# Reading substitutions in a minibinder against ATPase P

The target is ATPase P from Paenibacillus.

Target sequence: MENKEVKIAIDGMGCKSCVAKIEKAVASVQGAEGTVDFGEKTALITAQDNSSSDEALDAIRKLGYGVSVLA

Starting binder sequence: SRRLEREIYEVNNEIYEAMPEAFREEFHRINARLFYVIDRKLREGRLSDRRLRELIRMMREIRRRLREGGDPREALEALRRILRRVRAD

A model of the two together, with the target as the first chain:
């Protein structure tokens, strides 16, 4: 059984201190976790299902960041 | 250029490090908005090296004033002015 993976671009990461904030916000979503790449301004979101994935992206947006899904 | 792009994030990190803890949450809010615009403009090729050098210069002044013990509220207002300037382009 495999989780769903979504790679996203994040706009608004001006300093490295935001990485922990974003990862914590994603982890607060049941069934989701994320790993941020500050250098590339991307994150990999791993989630149980599409609902958890969408909720994680929204959590990042609620912090004030721009989120675009990459292929 | 990639060097100037990397430099604007480096100076921004240094401003964060110089910002007193009590002001870091407000810094984060302004910073997210500022770099939202900067990141988009860089992807779209709408932020020239001349503009990057100008922004870096303004941010280096903010860093210098903070390191000299300047008022953190003035630094935050200076960042808001940079945001307004970048949005106007």
């Amino acid at each position: 059984m495999e989780n769903k993976e979504v790679k996203i671009a994040i706009d608004g990461m001006g300093c490295k201190s935001c990485v922990a904030k974003i990862e914590k916000a994603v982890a607060s979503v049941q069934g989701a976790e994320g790993t941020v790449d500050f250098g590339e301004k991307t994150a990999l979101i791993t989630a149980q299902d599409n609902s958890s994935s969408d909720e994680a992206l929204d959590a990042i947006r609620k912090l004030g960041y721009g989120v675009s899904v990459l292929a | 250029s990639r060097r100037l792009e990397r430099e604007i994030y480096e100076v921004n990190n240094e401003i964060y490090e110089a910002m007193p803890e009590a002001f870091r949450e407000e810094f984060h809010r302004i910073n997210a908005r500022l770099f939202y615009v900067i990141d988009r403009k860089l992807r779209e090729g709408r932020l020239s090296d001349r503009r990057l050098r100008e922004l870096i210069r303004m941010m280096r002044e903010i860093r210098r004033r903070l390191r000299e013990g300047g008022d953190p509220r003035e630094a935050l207002e200076a960042l808001r002015r940079i945001l307004r300037r970048v949005r106007a382009d």

All structures and binding effects described here come from computation, not from measurement.

## 1. H28A and D39E

Consider H28A with D39E, a pair predicted to worsen binding. In the parent sequence, binder His28 hydrogen-bonds to target Ser17, and binder Asp39 to the backbone of target Gly12. Alanine cannot make the first bond and glutamate may overreach the second, but the mutant has no reliable modelled pose, so the cause stays open.

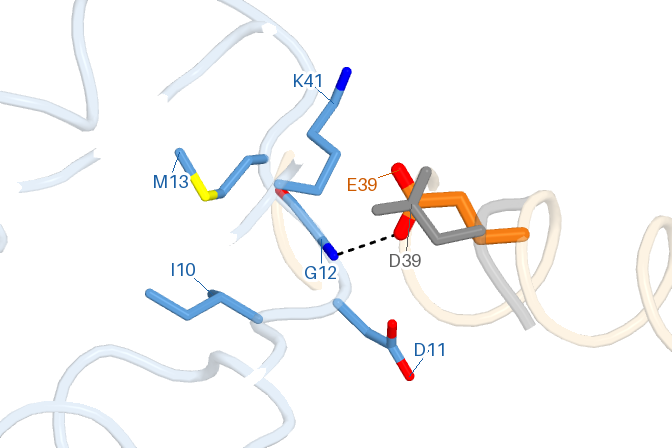
D39E near target Asp11 and Gly12, with the old side chain gray, the new one orange and target residues blue. The close-ups each come from a single predicted structure, whose polar contacts are dashed; some don't hold up in repeat predictions, and the text doesn't count them.

## 2. D39L

The D39L substitution severely compromises predicted affinity. Binder Asp39 lies against target Asp11, so leucine removes a like-charge pairing, but it cannot hydrogen-bond to target Gly12. The mutant's placement is uncertain; plausibly, a nonpolar side chain suits these polar surroundings poorly.

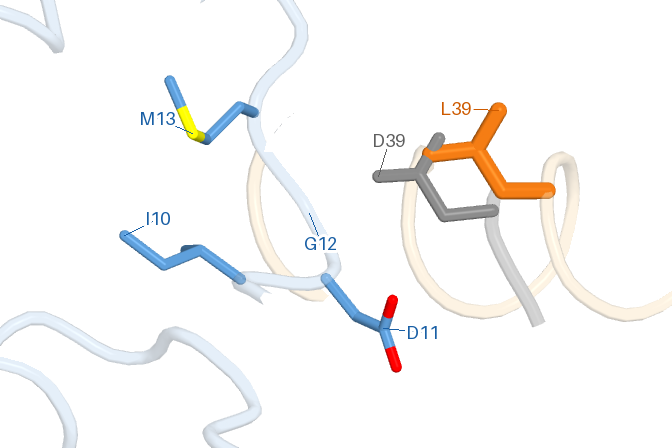
D39L beside target Asp11, Gly12 and Met13.

## 3. Y16T, H28W and A32Y

The Y16T, H28W, A32Y mutant should bind less tightly than the parent sequence, by prediction. Binder Tyr16 normally rests on target Cys15 and Ser17, while binder Ala32 grazes target Gly12, Gly64 and Tyr65. One side chain shrinks and two grow, and without a trustworthy structure none can be singled out.

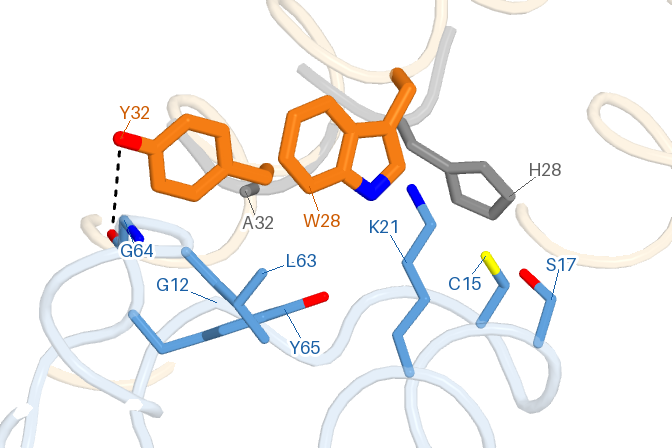
A32Y and H28W with target Ser17, Gly64 and Tyr65.

## 4. Y16H

In the Y16H mutant, the modelled interaction is preserved. Histidine still lies against target Cys15, though tyrosine's contact with target Ser17 is gone, which suggests that this contact contributes little. The parent sequence keeps Tyr16.

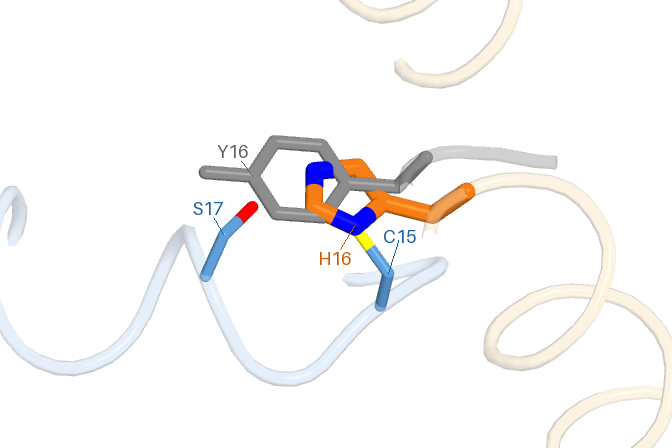
Y16H next to target Cys15 and Ser17.

## 5. N12H, Y16W and A78S

Together, N12H, Y16W and A78S likely make a looser binder, according to the prediction. Binder Asn12 hydrogen-bonds to the backbone of target Gly14, whereas Ala78, on binder helix 4, has no stable target contact. Larger rings at 12 and 16 might disturb the fit of helix 1, but no dependable pose confirms this.

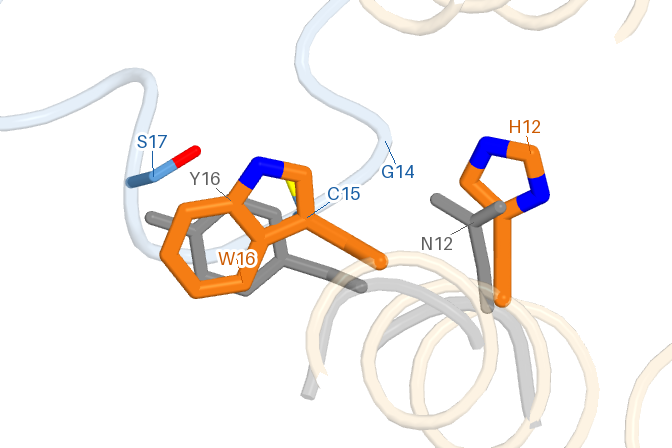
Y16W and N12H with target Gly14, Cys15 and Ser17.

## 6. Y16H and R43S

The computed binding call for Y16H with R43S is a loss. In the parent sequence, binder Arg43 forms a salt bridge with target Asp11. The mutant cannot be placed reliably, but since Y16H alone is neutral, removing that positive charge is the likelier cause.

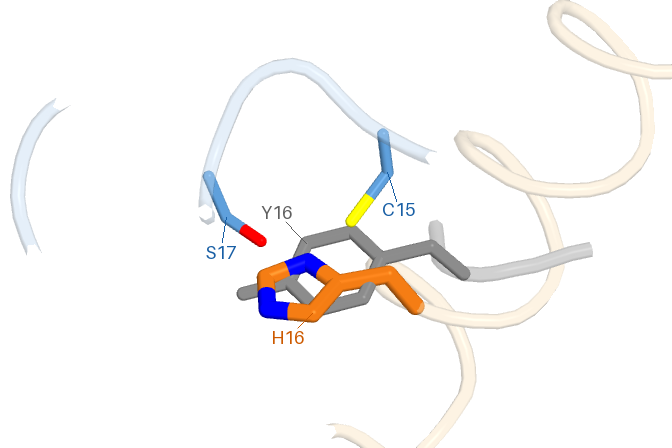
Y16H alongside target Cys15 and Ser17.

## 7. F27S

Consider F27S, which is expected to worsen binding. Binder Phe27 only brushes target Cys15, and the mutant's pose is unresolved, so the contacts explain little. The ring may help support the binder's own helices.

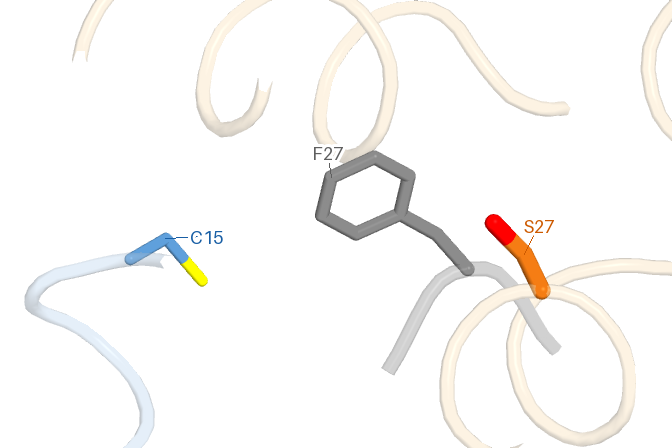
F27S near target Cys15.

## 8. Y16E

The Y16E substitution boosts predicted affinity. Glutamate keeps helix 1 against target Cys15 and hydrogen-bonds to target Ser17, where tyrosine merely rests. Binder Phe27 also settles onto Cys15. A carboxylate is a good hydrogen-bond acceptor, and the new bond plausibly explains the gain. Glu16 enters the parent sequence.

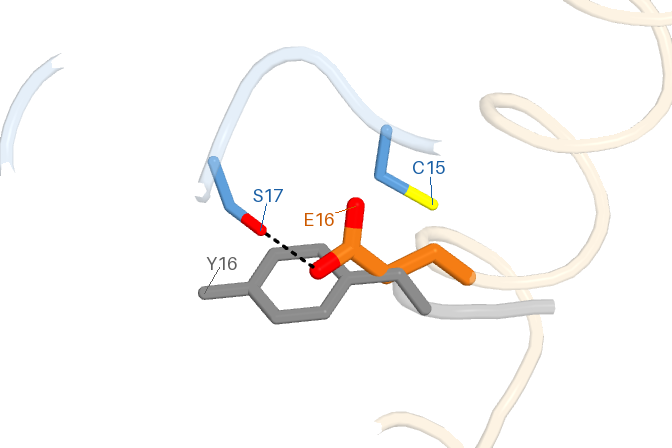
Y16E with target Cys15 and Ser17.

## 9. E16S

The E16S mutant is expected to bind less tightly than the new parent sequence. Serine retains the contact with target Cys15 but loses the hydrogen bond to target Ser17. Polarity alone seems insufficient: glutamate's reach or charge probably matters.

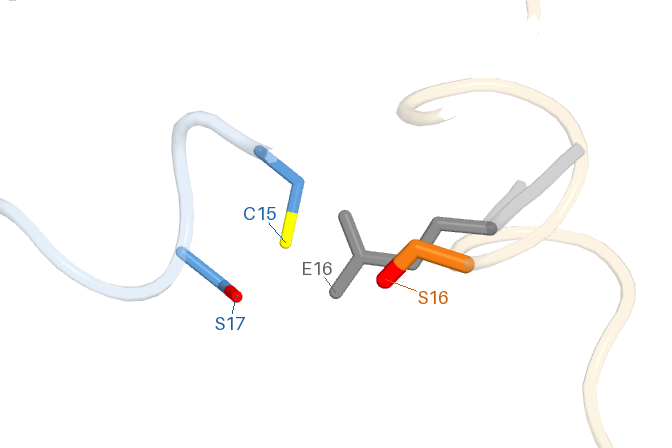
E16S beside target Cys15 and Ser17.

## 10. A32Q and D39R

In the A32Q, D39R mutant, the computed interaction is strengthened. On binder helix 2, Ala32 hardly reaches target Gly12, but Gln32 extends over target Gly64 and Tyr65 and hydrogen-bonds to the backbone of target Leu63.

Binder Arg39 gives up aspartate's bond to Gly12, removes the like-charge pairing and lies against target Asp11 and Lys41. Either substitution could account for the gain, and both join the parent sequence.

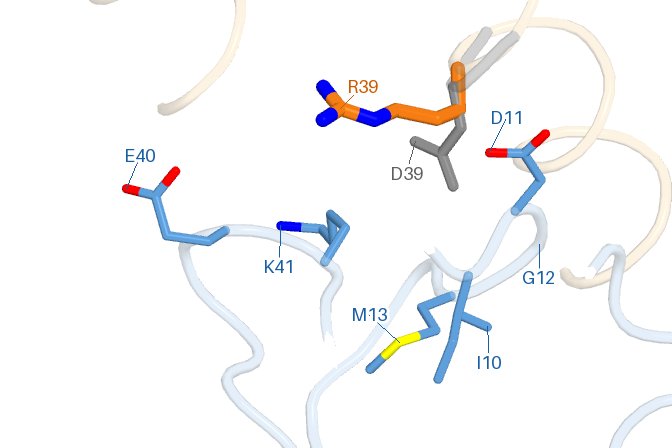
D39R among target Asp11, Gly12 and Lys41.

## 11. N13W

N13W likely makes a far looser binder in the model. Asn13, on binder helix 1, sits against target Cys15 and hydrogen-bonds to the backbone of target Lys16. Tryptophan holds no lasting contact, and a new salt bridge from binder Arg39 to target Asp11 does not compensate. The site appears to suit a compact amide.

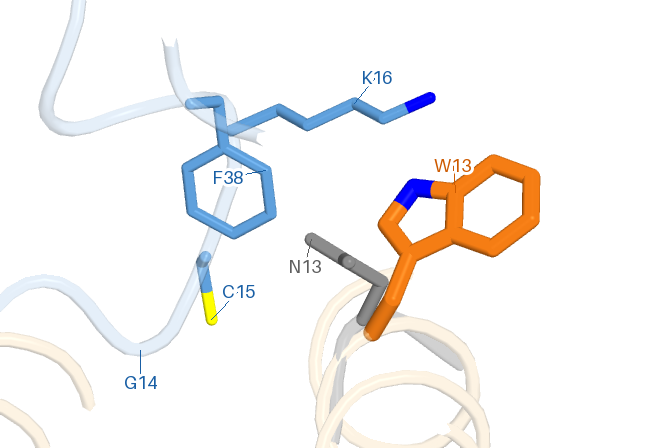
N13W near target Cys15 and Lys16.

## 12. F35W, R39K and R43Q

The predicted binding call for F35W, R39K and R43Q together is a large loss. Binder Trp35 covers target Gly12 and Gly14, as phenylalanine does. Binder Lys39 gains a salt bridge to target Asp11 and a hydrogen bond to the backbone of target Ile10, while Gln43 loses arginine's bridge to Asp11. That loss or tryptophan's bulk may matter, but the contacts do not explain so large a drop.

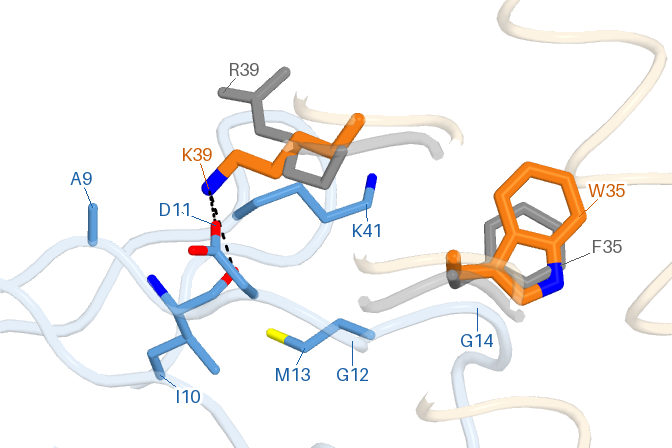
R39K and F35W with target Ile10, Asp11, Gly12 and Gly14.

## 13. Y36K, R39D and L52Q

Consider Y36K, R39D and L52Q, which together are predicted to improve binding. Binder Tyr36 leans on target Asp11 and Gly66; lysine instead meets target Gly12 and hydrogen-bonds to the backbone of target Gly64. The restored binder Asp39 bonds to the backbones of target Gly12 and Met13, despite the like charge of Asp11.

Binder Phe35 also gains a backbone-to-backbone hydrogen bond with Gly12, and binder Tyr9 gains contact with target Phe38. Gln52, on binder helix 3, has no stable target contact. Fuller bonding to the target's backbone may explain the gain, though no substitution is isolated. All three pass into the parent sequence.

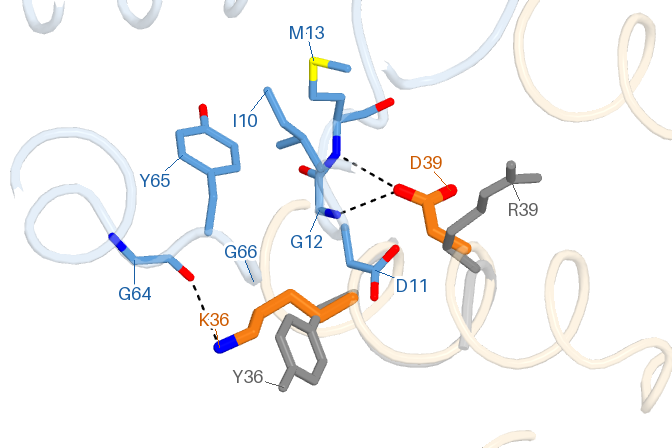
R39D and Y36K with target Asp11, Gly12, Met13 and Gly64.

## 14. N13F and H28E

The N13F and H28E substitutions sharply compromise modelled affinity. Binder Phe13 loses asparagine's hold on target Cys15 and Lys16, and binder Tyr9 and Lys36 part from target Phe38 and Gly12, respectively. Binder Glu28 gains a salt bridge with target Lys21, which is not enough. The resemblance to N13W points to position 13, without proving it responsible.

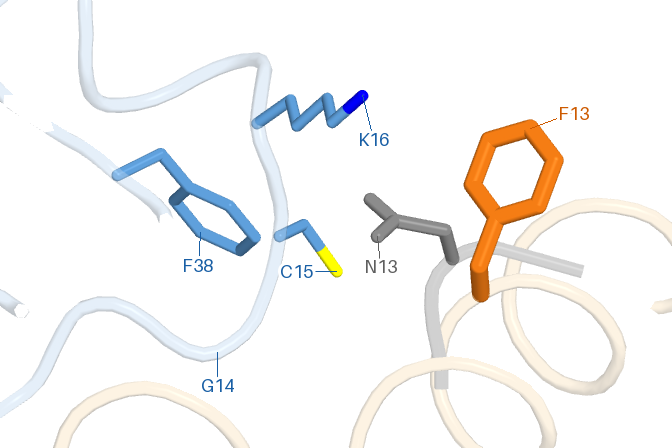
N13F near target Cys15, Lys16 and Phe38.

## 15. Q32H

The Q32H mutant should, by computation, bind far less tightly than the parent sequence. Histidine stays against target Gly64 and Tyr65, but trades the hydrogen bond to the backbone of target Leu63 for bonds to those of Gly12 and Gly64. Binder Phe35 loses its backbone bond to Gly12. The rigid ring may shift helix 2, suggesting that where a bond forms matters greatly.

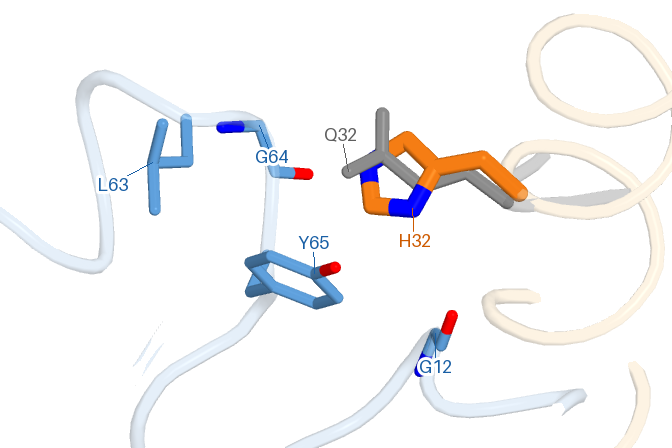
Q32H with target Gly12, Leu63, Gly64 and Tyr65.

## 16. F35N

In the F35N mutant, the predicted interaction is greatly weakened. Asparagine still touches target Gly12 and Gly14, but the backbone bond to Gly12 disappears, as does the bond from binder Asp39 to target Met13. Added contact between binder Asn12 and Gly14 does not offset this. Glycines leave their backbone exposed, and a flat, nonpolar ring probably covers it better than a small amide.

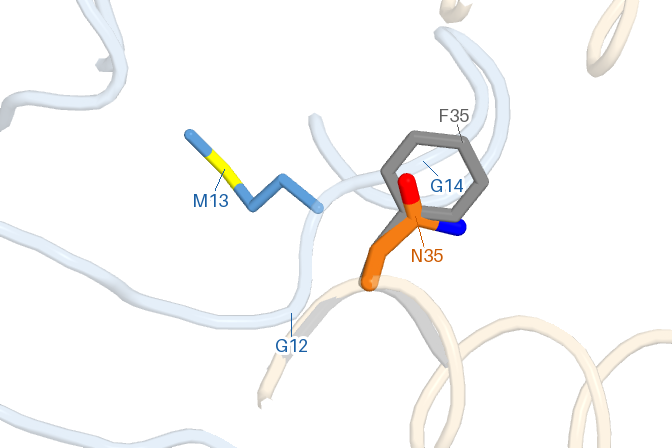
F35N beside target Gly12, Met13 and Gly14.

## 17. E16W and Q32M

E16W with Q32M is predicted to make a looser binder. Binder Trp16 rests on target Cys15 and Ser17, and binder Met32 on target Leu63, Gly64 and Tyr65. However, the hydrogen bonds to Ser17 and Leu63 vanish, along with the backbone bond from binder Phe35 to target Gly12. Nonpolar contact apparently cannot replace these bonds, though each substitution's share is unknown.

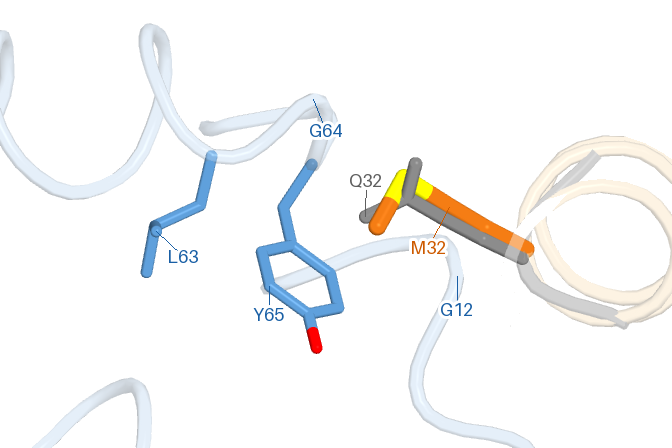
Q32M with target Leu63, Gly64 and Tyr65.

## 18. H28W

The computed binding call for H28W is essentially no change. Binder His28 now only skims target Ser17, and tryptophan makes similarly glancing contact with target Ser17 and Lys21. This position seems peripheral enough to accept a larger ring. The parent sequence keeps His28.

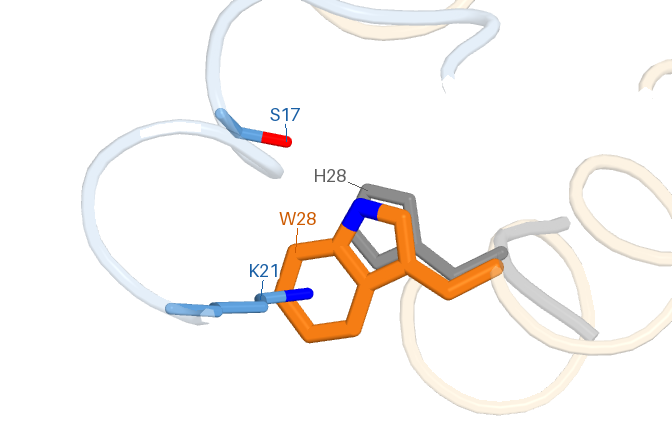
H28W near target Ser17 and Lys21.

## What the target asks of a binder

The best design is mutant 13, predicted to bind far better than the start, with a confidently modelled interface. It carries Y16E, A32Q, Y36K and L52Q, with position 39 back at aspartate.

Final binder sequence: SRRLEREIYEVNNEIEEAMPEAFREEFHRINQRLFKVIDRKLREGRLSDRRQRELIRMMREIRRRLREGGDPREALEALRRILRRVRAD

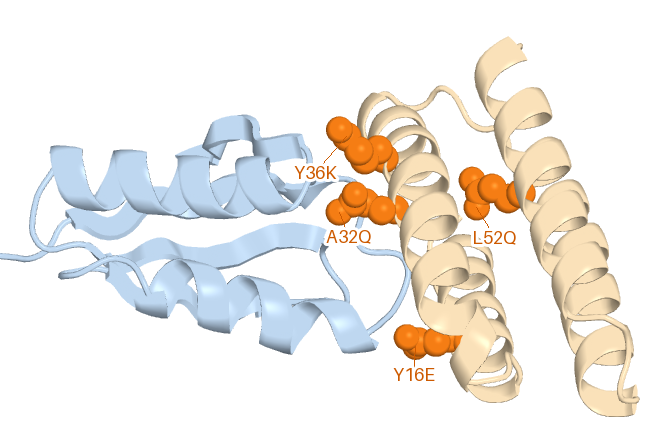
The final complex, with the target pale blue, the binder pale orange and side chains that differ from the start as orange spheres.

The predictions favor a binder that hydrogen-bonds to the target's exposed backbone, from Gly12 to Lys16 and at Leu63 and Gly64. On binder helix 1, they favor a small amide at 13 for the backbone of target Lys16, and glutamate at 16 for target Ser17. Binder Asn12 bonds to target Gly14, Tyr9 covers target Gly14, Phe38 and Lys41, and Arg2 pairs with target Glu40, although none of these three is tested alone.

On binder helix 2, they favor phenylalanine at 27 against target Cys15, glutamine at 32 for target Leu63, and phenylalanine at 35 across target Gly12 and Gly14. Lys36, Asp39 and Arg43 supply further bonds to the target's backbone, and Arg43 also bridges to target Asp11; the evidence for 36 and 43 comes only from combined substitutions.

The predictions argue against bulky aromatics at binder position 13, histidine at 32, small polar residues at 27 or 35, and leucine at 39. They also caution against trading hydrogen bonds for nonpolar bulk, or expecting a new salt bridge to make up for a lost bond to the backbone.